# Side-chain changes in a minibinder against a carboxymuconolactone decarboxylase-like protein

The starting design is a 65-residue helical minibinder that lays its first and third helices against a carboxymuconolactone decarboxylase-like domain-containing protein from Paenibacillaceae.

Target sequence: MSLRINHYQANSAAYEAMMALEAFVKKSGLDRDLYELIKLRVSQINGCSFCIDKHGKDMLKNGESIDRILLLTVWREVDLYSDKEKAVLELTEHLTNISEAGVPDHVYSQVRAHFDEKQYIDLIMAVNTINCWNRLGIATGMSPGCFVR

Starting design: DDSDNFGFSSSMTDDEIALLRKMARKFRAHMRDDGDEGNPDYLDFLDALRNGTANEAYEALFRLF

A model of the two together, with the target as the first chain:
Amino acid sequence: MSLRINHYQANSAAYEAMMALEAFVKKSGLDRDLYELIKLRVSQINGCSFCIDKHGKDMLKNGESIDRILLLTVWREVDLYSDKEKAVLELTEHLTNISEAGVPDHVYSQVRAHFDEKQYIDLIMAVNTINCWNRLGIATGMSPGCFVR
Amino acid sequence: DDSDNFGFSSSMTDDEIALLRKMARKFRAHMRDDGDEGNPDYLDFLDALRNGTANEAYEALFRLF
């Protein structure tokens, strides 16, 4: 309910490390809309309320379809995502829950149909970055508006 | 000088200002490097520094990424 720790106040260097990861993803040239889709999906899997609220609202403000936002948790059940997006979403789920099955060969192969080896590494780093943000937020008790309540 | 002149709300303590100034400097450097000093989220953070509480500045800061 309340914030456990303000992670910037406690150790500002941690936020600086996260800024470096964000700079990497930005310089990689990863499509911005695709990165937002990754960030929302990872945040849903990990249950980061602060990150779900932020990325969902950013996507809507940037013109993303409300249906694509609302139905992202069940992306397999709806015809709202391209083959490229589905490949990325499946990779994203495996990378986030990596201890369950690693990254199976068929998941790798369908991503490589759309992305070269460099871009595959860039996708891994995008998923790592949002997972790290989620871990910081969840472990410190962040929720929407937590600093101002 | 110009790099440290952000403007901070009178509601902030000296300790709050010192910590937020440190991050504001680094964040401005990132925005300048990218040519993105007009970014609305960055401007919202600067506005929170000038006109809000330290906690409002943290809310804005953590919504940047």
């Amino acid at each position: 309910m309340s914030l456990r720790i303000n992670h910037y106040q406690a150790n500002s260097a941690a936020y600086e490390a996260m800024m470096a990861l964000e700079a990497f993803v930005k310089k990689s040239g990863l499509d911005r809309d695709l990165y937002e889709l990754i960030k929302l999906r990872v945040s849903q899997i990990n249950g980061c309320s602060f990150c779900i609220d932020k990325h969902g609202k950013d996507m809507l403000k940037n013109g993303e379809s409300i249906d694509r936002i609302l139905l992202l948790t069940v992306w397999r059940e709806v015809d709202l995502y391209s083959d490229k997006e589905k490949a990325v979403l499946e990779l994203t789920e495996h990378l986030t829950n990596i201890s369950e099955a690693g990254v199976p060969d068929h998941v790798y192969s369908q991503v490589r149909a759309h992305f070269d080896e460099k871009q595959y590494i860039d996708l891994i780093m995008a998923v790592n970055t949002i997972n790290c943000w989620n871990r910081l937020g969840i472990a410190t008790g962040m929720s929407p508006g937590c600093f101002v309540r | 000088d110009d790099s440290d002149n952000f403007g901070f709300s009178s509601s902030m303590t000296d300790d709050e200002i010192a910590l937020l100034r440190k991050m504001a400097r680094k964040f401005r450097a990132h925005m300048r490097d990218d040519g993105d000093e007009g970014n609305p989220d960055y401007l919202d953070f600067l506005d929170a520094l000038r006109n809000g509480t330290a906690n409002e500045a943290y809310e804005a800061l953590f919504r940047l990424f």

Binder helix 1 follows a helical stretch of the target from Tyr8 to Lys26. On helix 3, binder Tyr58, Leu61 and Phe62 gather around target Tyr8, with Phe62 also reaching target Tyr15, Phe50, Met142 and Phe147. The binder's last residue, Phe65, rests among target Tyr15, Met19, Glu22 and Trp133.

All structures and binding effects described here are computed, and none has been checked by experiment. Each variant is compared with the current lead, initially the starting design.

## Helix 1 and the target's C-terminal loop

Changing binder Lys22 to Gln, in helix 1, is predicted to be neutral. Either side chain hydrogen-bonds to target Ser12, which suggests that this contact needs no positive charge. The starting design remains the current lead.

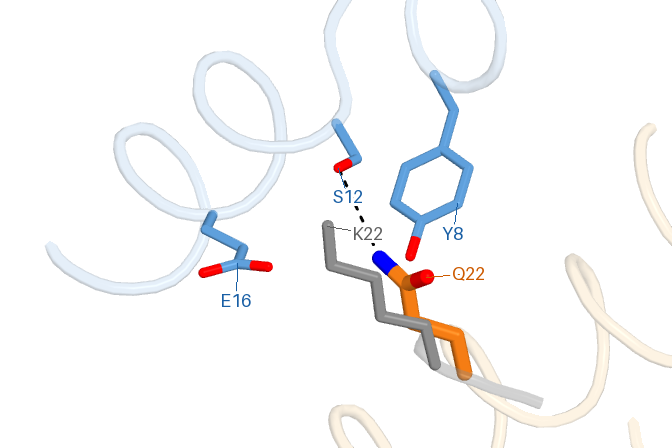
Binder Lys22 to Gln near target Tyr8, Ser12 and Glu16, with the old side chain in gray, the new one in orange and target residues in blue. These views use one predicted model apiece and draw its polar contacts as dashes; only those that persist from model to model count as bonds in the text.

With binder Asp34 changed to His, at the end of helix 1, computed binding stays about level. Histidine still lies against target Lys26 but gives up the aspartate's salt bridge to it, so that charge pair may contribute little overall. The change is not kept.

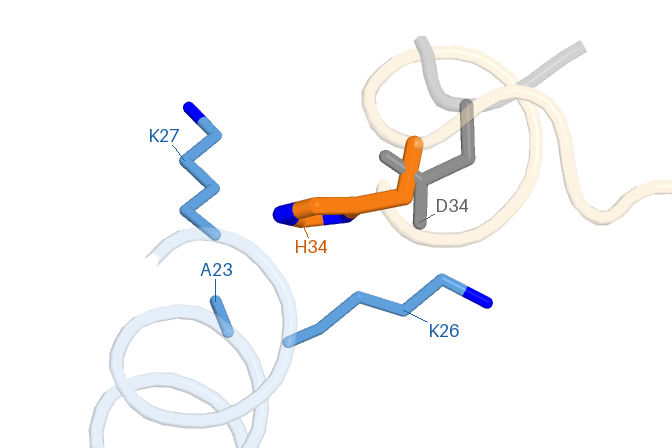
Binder Asp34 to His, with target Ala23, Lys26 and Lys27.

The change of binder Glu59 to Trp, in helix 3, gives a poorer predicted binder and is set aside. The glutamate hydrogen-bonds to the backbone of target Gly145 and Phe147. The tryptophan cannot be placed reliably in the model, so crowding of this loop by its large ring is only a possible explanation.

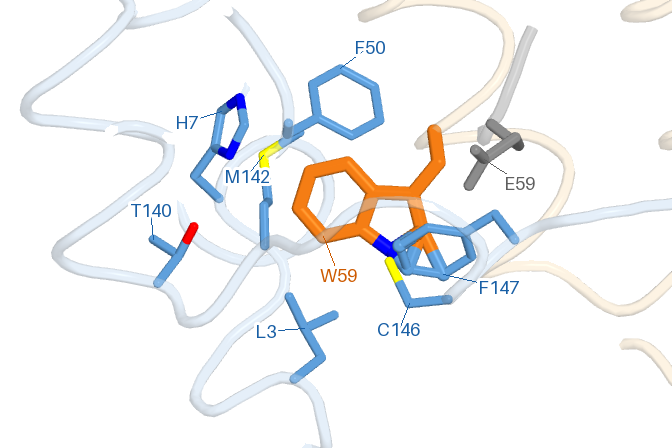
Binder Glu59 to Trp, with target Leu3, His7, Phe50, Thr140, Met142, Cys146 and Phe147.

Changing binder Asp34 to Val is predicted to strengthen binding. Valine forgoes the salt bridge but keeps contact with target Lys26 and also reaches target Ala23. Nearby, binder Asp33 pairs with target Lys27, and binder His30 meets target Glu22. A compact nonpolar group probably suits the surface formed by the alanine methyl and the lysine's hydrocarbon stem. This variant becomes the current lead.

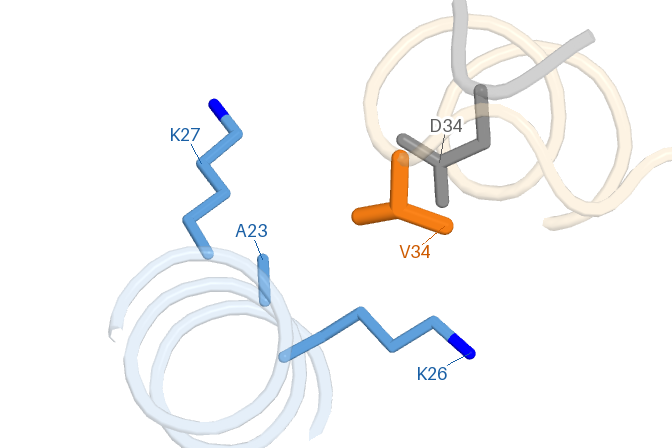
Binder Asp34 to Val, beside target Ala23, Lys26 and Lys27.

When binder Met23 is changed to Ala, midway along helix 1, predicted affinity is much higher. Alanine preserves the packing and backbone hydrogen bond with target Tyr8 but no longer reaches target Tyr15 or Met19. Lost contacts alone do not explain the gain, though the methionine may have crowded a patch also used by binder Leu61 and Phe65. Ala23 is carried forward with Val34.

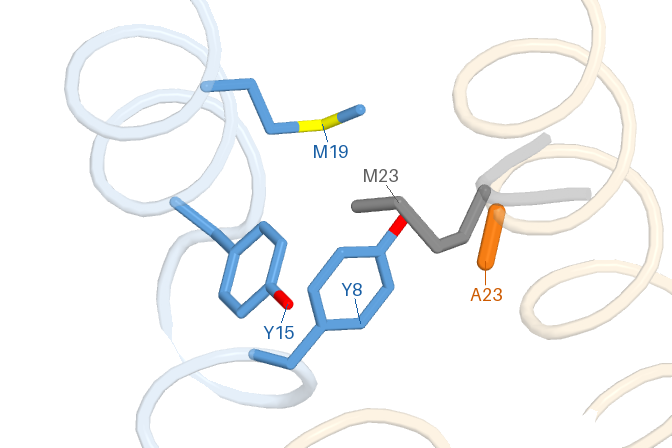
Binder Met23 to Ala, with target Tyr8, Tyr15 and Met19.

## The binder's C terminus and the surface around target Ala23

Changing the terminal binder residue, Phe65, to Asp is predicted to be strongly deleterious. The ring's contacts with target Tyr15, Met19, Glu22 and Trp133 disappear. Aspartate forms salt bridges with target Lys39 and Lys54, but also sits near the negative charge of target Asp58. The new charge pairs apparently cannot make up for the aromatic packing, and Phe65 stays.

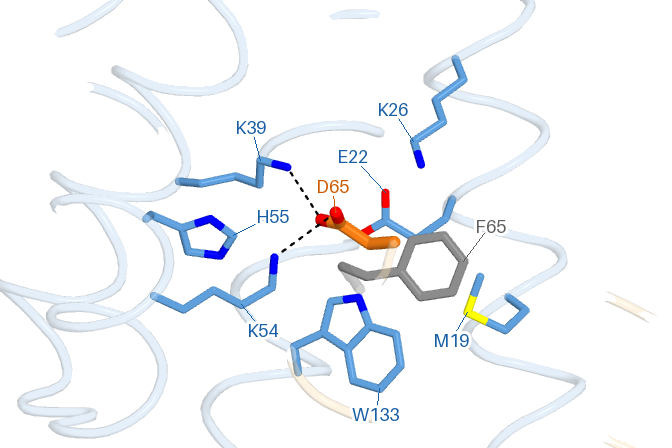
Binder Phe65 to Asp, among target Met19, Glu22, Lys26, Lys39, Lys54, His55 and Trp133.

On changing binder Val34 to Trp, computed binding goes down sharply. Tryptophan still touches target Ala23 and Lys26 but loses the contact that valine makes with target Lys27 in the current lead. Binder Asp33 also loses its salt bridge, and binder His30 parts from target Glu22 and Ala23. The bulky ring likely keeps this end of the helix from settling, and valine is retained.

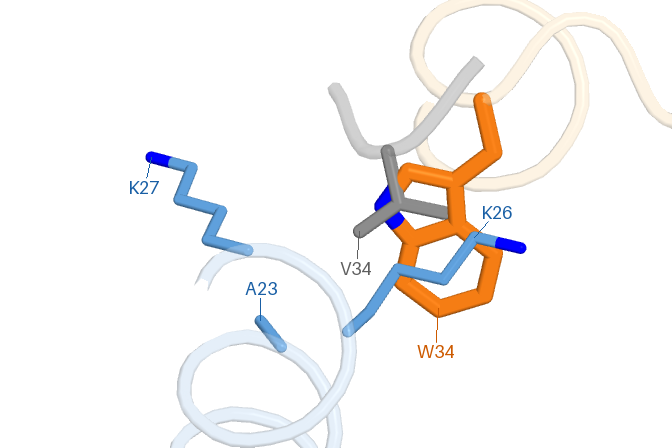
Binder Val34 to Trp, with target Ala23, Lys26 and Lys27.

One helical turn earlier, changing binder His30 to Ile yields a much poorer predicted binder. Histidine spans target Met19, Glu22 and Ala23, whereas isoleucine misses Glu22, and binder Val34 loses touch with target Ala23. A flat, polar ring may fit this partly charged surface better than a branched hydrocarbon does. The current lead is unchanged.

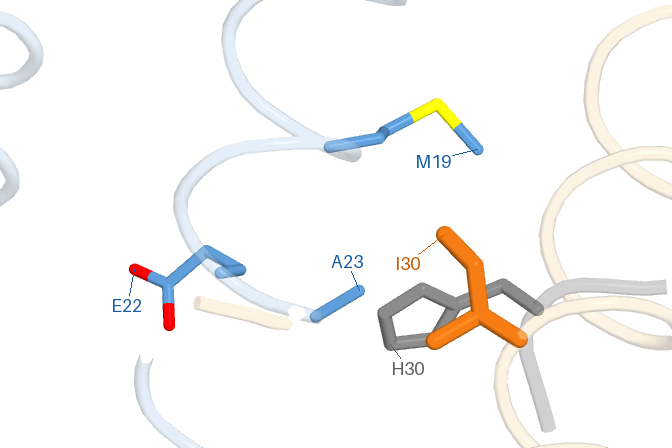
Binder His30 to Ile, facing target Met19, Glu22 and Ala23.

## The patches at target Tyr8 and Asp58

The change of binder Tyr58 to Gln, in helix 3, is predicted to weaken binding and is dropped. Tyrosine lies across target Tyr8, Gln9 and Phe147. Of these, glutamine keeps only Phe147, while adding a hydrogen bond to target Asn6. The broad ring, which links the two ends of the target chain, seems more valuable than that bond.

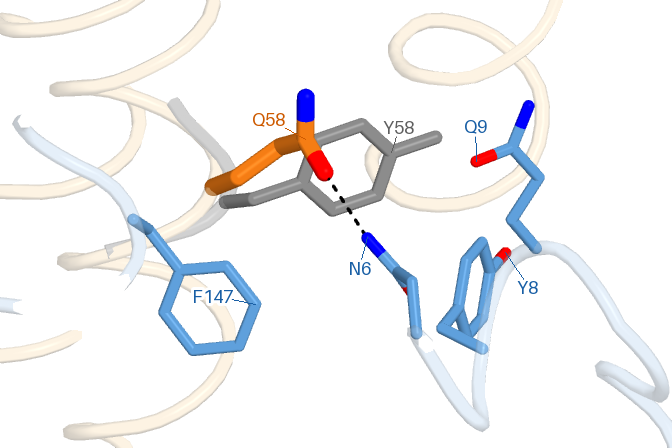
Binder Tyr58 to Gln, with target Asn6, Tyr8, Gln9 and Phe147.

In helix 2, changing binder Asp41 to Asn is predicted to be beneficial. The aspartate sits close to target Asp58, placing negative charges together. Asparagine is nearly the same size but uncharged, and it hydrogen-bonds to that residue. Turning a repulsion into an attraction plausibly accounts for the gain, and Asn41 joins the current lead.

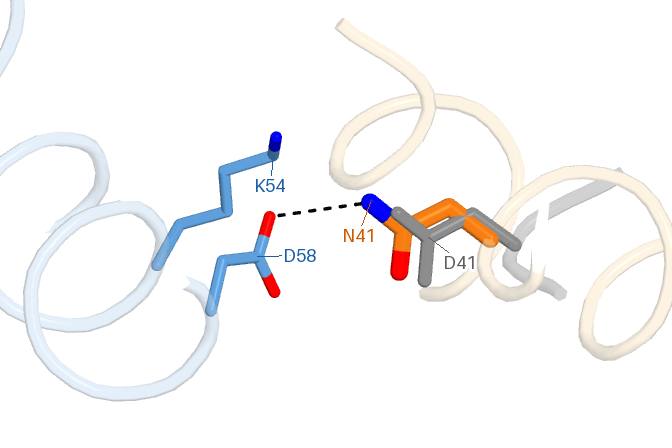
Binder Asp41 to Asn, near target Lys54 and Asp58.

## Along the face of helix 1

Changing binder Val34 back to Asp makes predicted affinity much lower. The salt bridge to target Lys26 returns, but contacts with target Ala23 and Lys27 are lost, and binder His30 comes away from target Met19, Glu22 and Ala23. As with tryptophan, the effect extends to a neighbor, suggesting that valine helps seat this whole stretch of helix. Val34 is kept.

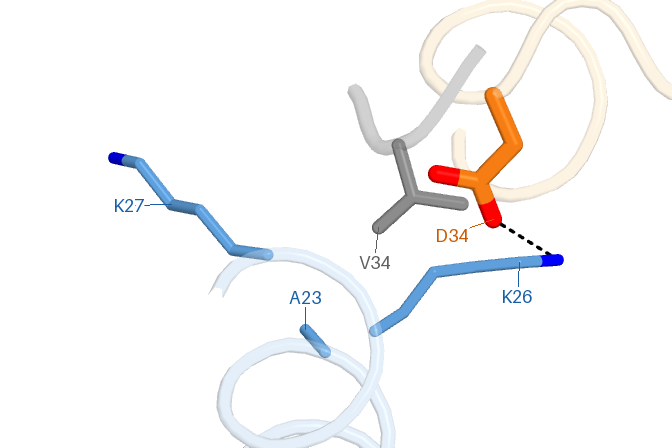
Binder Val34 to Asp, beside target Ala23, Lys26 and Lys27.

With binder Phe27 changed to Val, computed binding goes up. Phenylalanine rests against target Tyr15 and Met19, which valine only grazes, so the contacts offer no direct explanation. The result echoes that at binder position 23: a shorter side chain over the same target residues may leave room for the rest of the interface to settle. This variant is the new current lead.

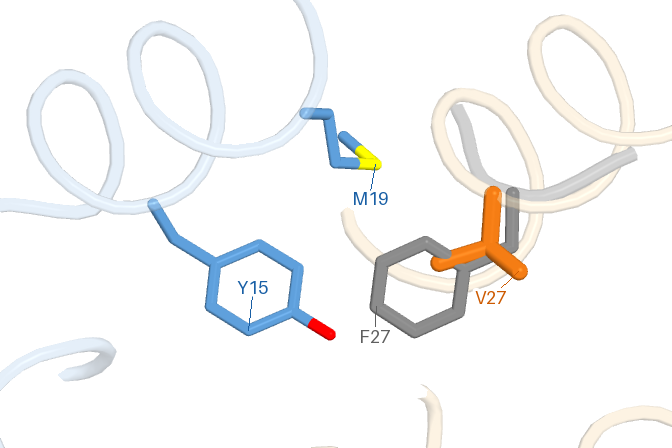
Binder Phe27 to Val, with target Tyr15 and Met19.

Changing binder Lys26 to Arg leaves predicted affinity about the same. Both residues lie against target Glu16, and arginine adds a salt bridge to it. Competition from water may offset the value of that pairing. The current lead keeps its lysine.

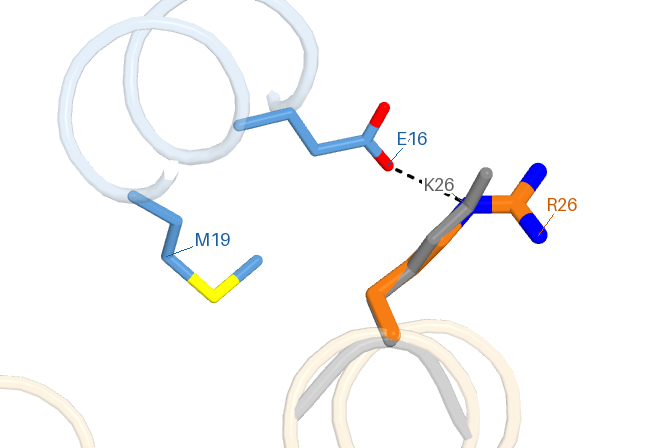
Binder Lys26 to Arg, near target Glu16 and Met19.

Near the end of helix 1, changing binder Asp33 to Tyr is predicted to be neutral. The salt bridge with target Lys27 gives way to packing against target Ala23 and Lys27. The two kinds of contact appear to be of similar worth here, and the change is not adopted.

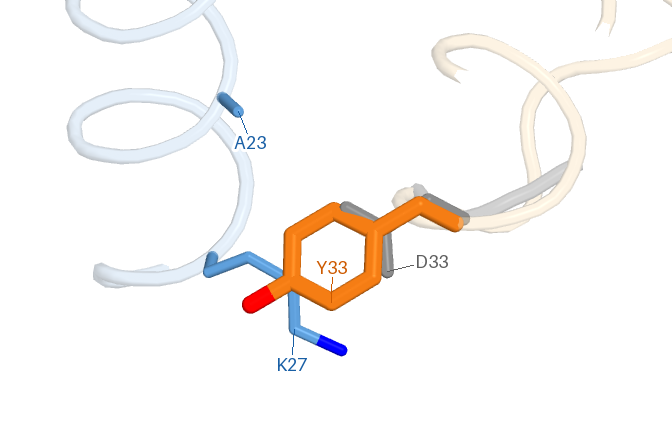
Binder Asp33 to Tyr, with target Ala23 and Lys27.

Toward the start of the helix, changing binder Leu19 to Met gives a comparable predicted binder. Leucine touches target Tyr8 and Gln9, and methionine only Tyr8. A nonpolar contact with the tyrosine may be all this position needs. Leu19 remains in place.

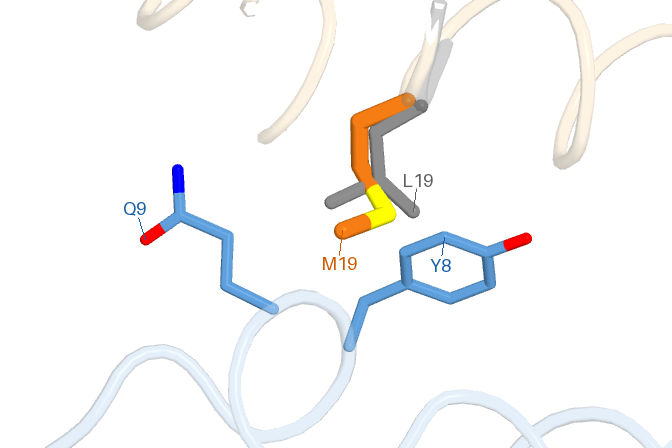
Binder Leu19 to Met, beside target Tyr8 and Gln9.

Changing binder Lys26 to Glu has little effect on computed binding. Glutamate brings a like charge close to target Glu16, but it hydrogen-bonds to target Tyr8, and binder Lys22 forms a salt bridge with target Glu16. These effects may cancel. Taken with the arginine variant, this suggests no strong charge preference, and the lysine again stays.

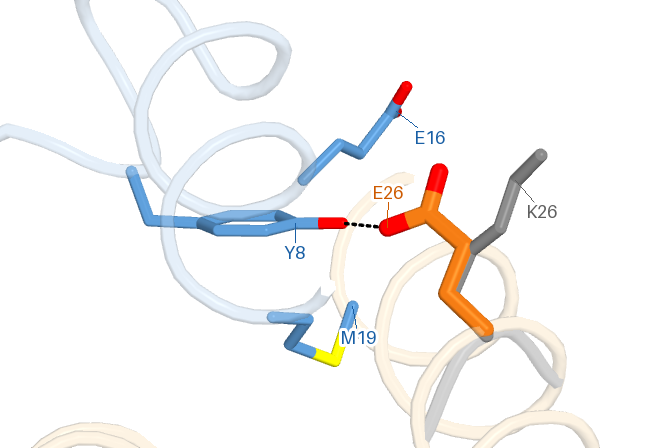
Binder Lys26 to Glu, with target Tyr8, Glu16 and Met19.

## Along the face of helix 3

The change of binder Glu59 to Ser is predicted neither to strengthen nor to weaken binding appreciably. In the current lead, the glutamate simply rests against target Phe147, without its earlier hydrogen bonds. Serine does the same, although binder Asn55 loses its hydrogen bond to that residue's backbone. The position seems to accept a small polar group more readily than a bulky aromatic one. Glu59 is retained.

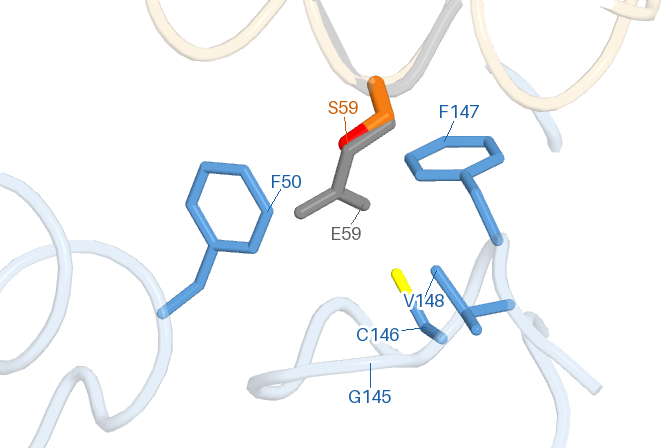
Binder Glu59 to Ser, with target Phe50, Gly145, Cys146, Phe147 and Val148.

Changing binder Leu61 to Trp is predicted to weaken binding greatly. Tryptophan keeps the leucine's packing with target Tyr8 and Tyr15 and its backbone hydrogen bond to Tyr15. However, binder Tyr58 and Phe62 both lose contact with target Tyr8. The larger ring probably displaces these neighbors, at a cost that new hydrogen bonds elsewhere on helix 3 do not repay. Leu61 is kept.

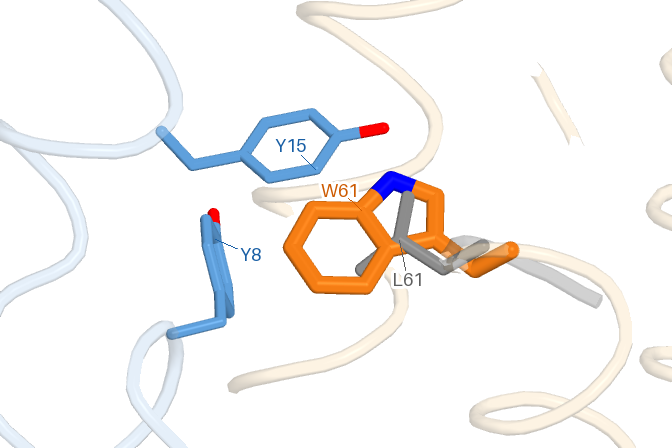
Binder Leu61 to Trp, against target Tyr8 and Tyr15.

## The whole interface

The best design of the series combines Met23 to Ala, Phe27 to Val, Asp34 to Val and Asp41 to Asn. Its predicted affinity is far higher than that of the starting design, and its interface is modeled with confidence.

Final design: DDSDNFGFSSSMTDDEIALLRKAARKVRAHMRDVGDEGNPNYLDFLDALRNGTANEAYEALFRLF

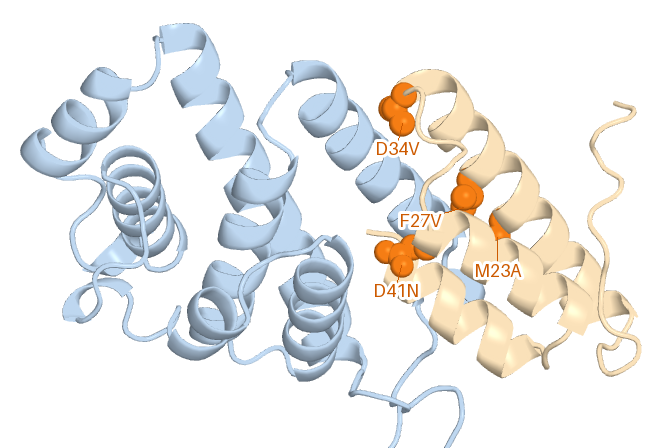
The final complex, with the target in pale blue, the binder in pale orange and the side chains that differ from the start as orange spheres.

The predictions favor a binder that covers target Tyr8, Tyr15, Met19, Trp133 and Phe147 from its C-terminal end, with aromatic rings at binder positions 58 and 65 and a leucine-sized group at 61. Binder Phe62 is central to this modeled cluster, though it is not varied. On binder helix 1, they favor small side chains at 23 and 27, histidine over isoleucine at 30, and a compact nonpolar residue at 34. Opposite target Asp58, they favor a neutral hydrogen-bond donor at binder position 41.

Binder positions 19, 22, 26 and 33 tolerate the alternatives tried, and position 59 accepts serine. The predictions argue against tryptophan at binder positions 34, 59 and 61, against a negative charge at 41, and against trading packing for a salt bridge or hydrogen bond at 34, 58 or 65.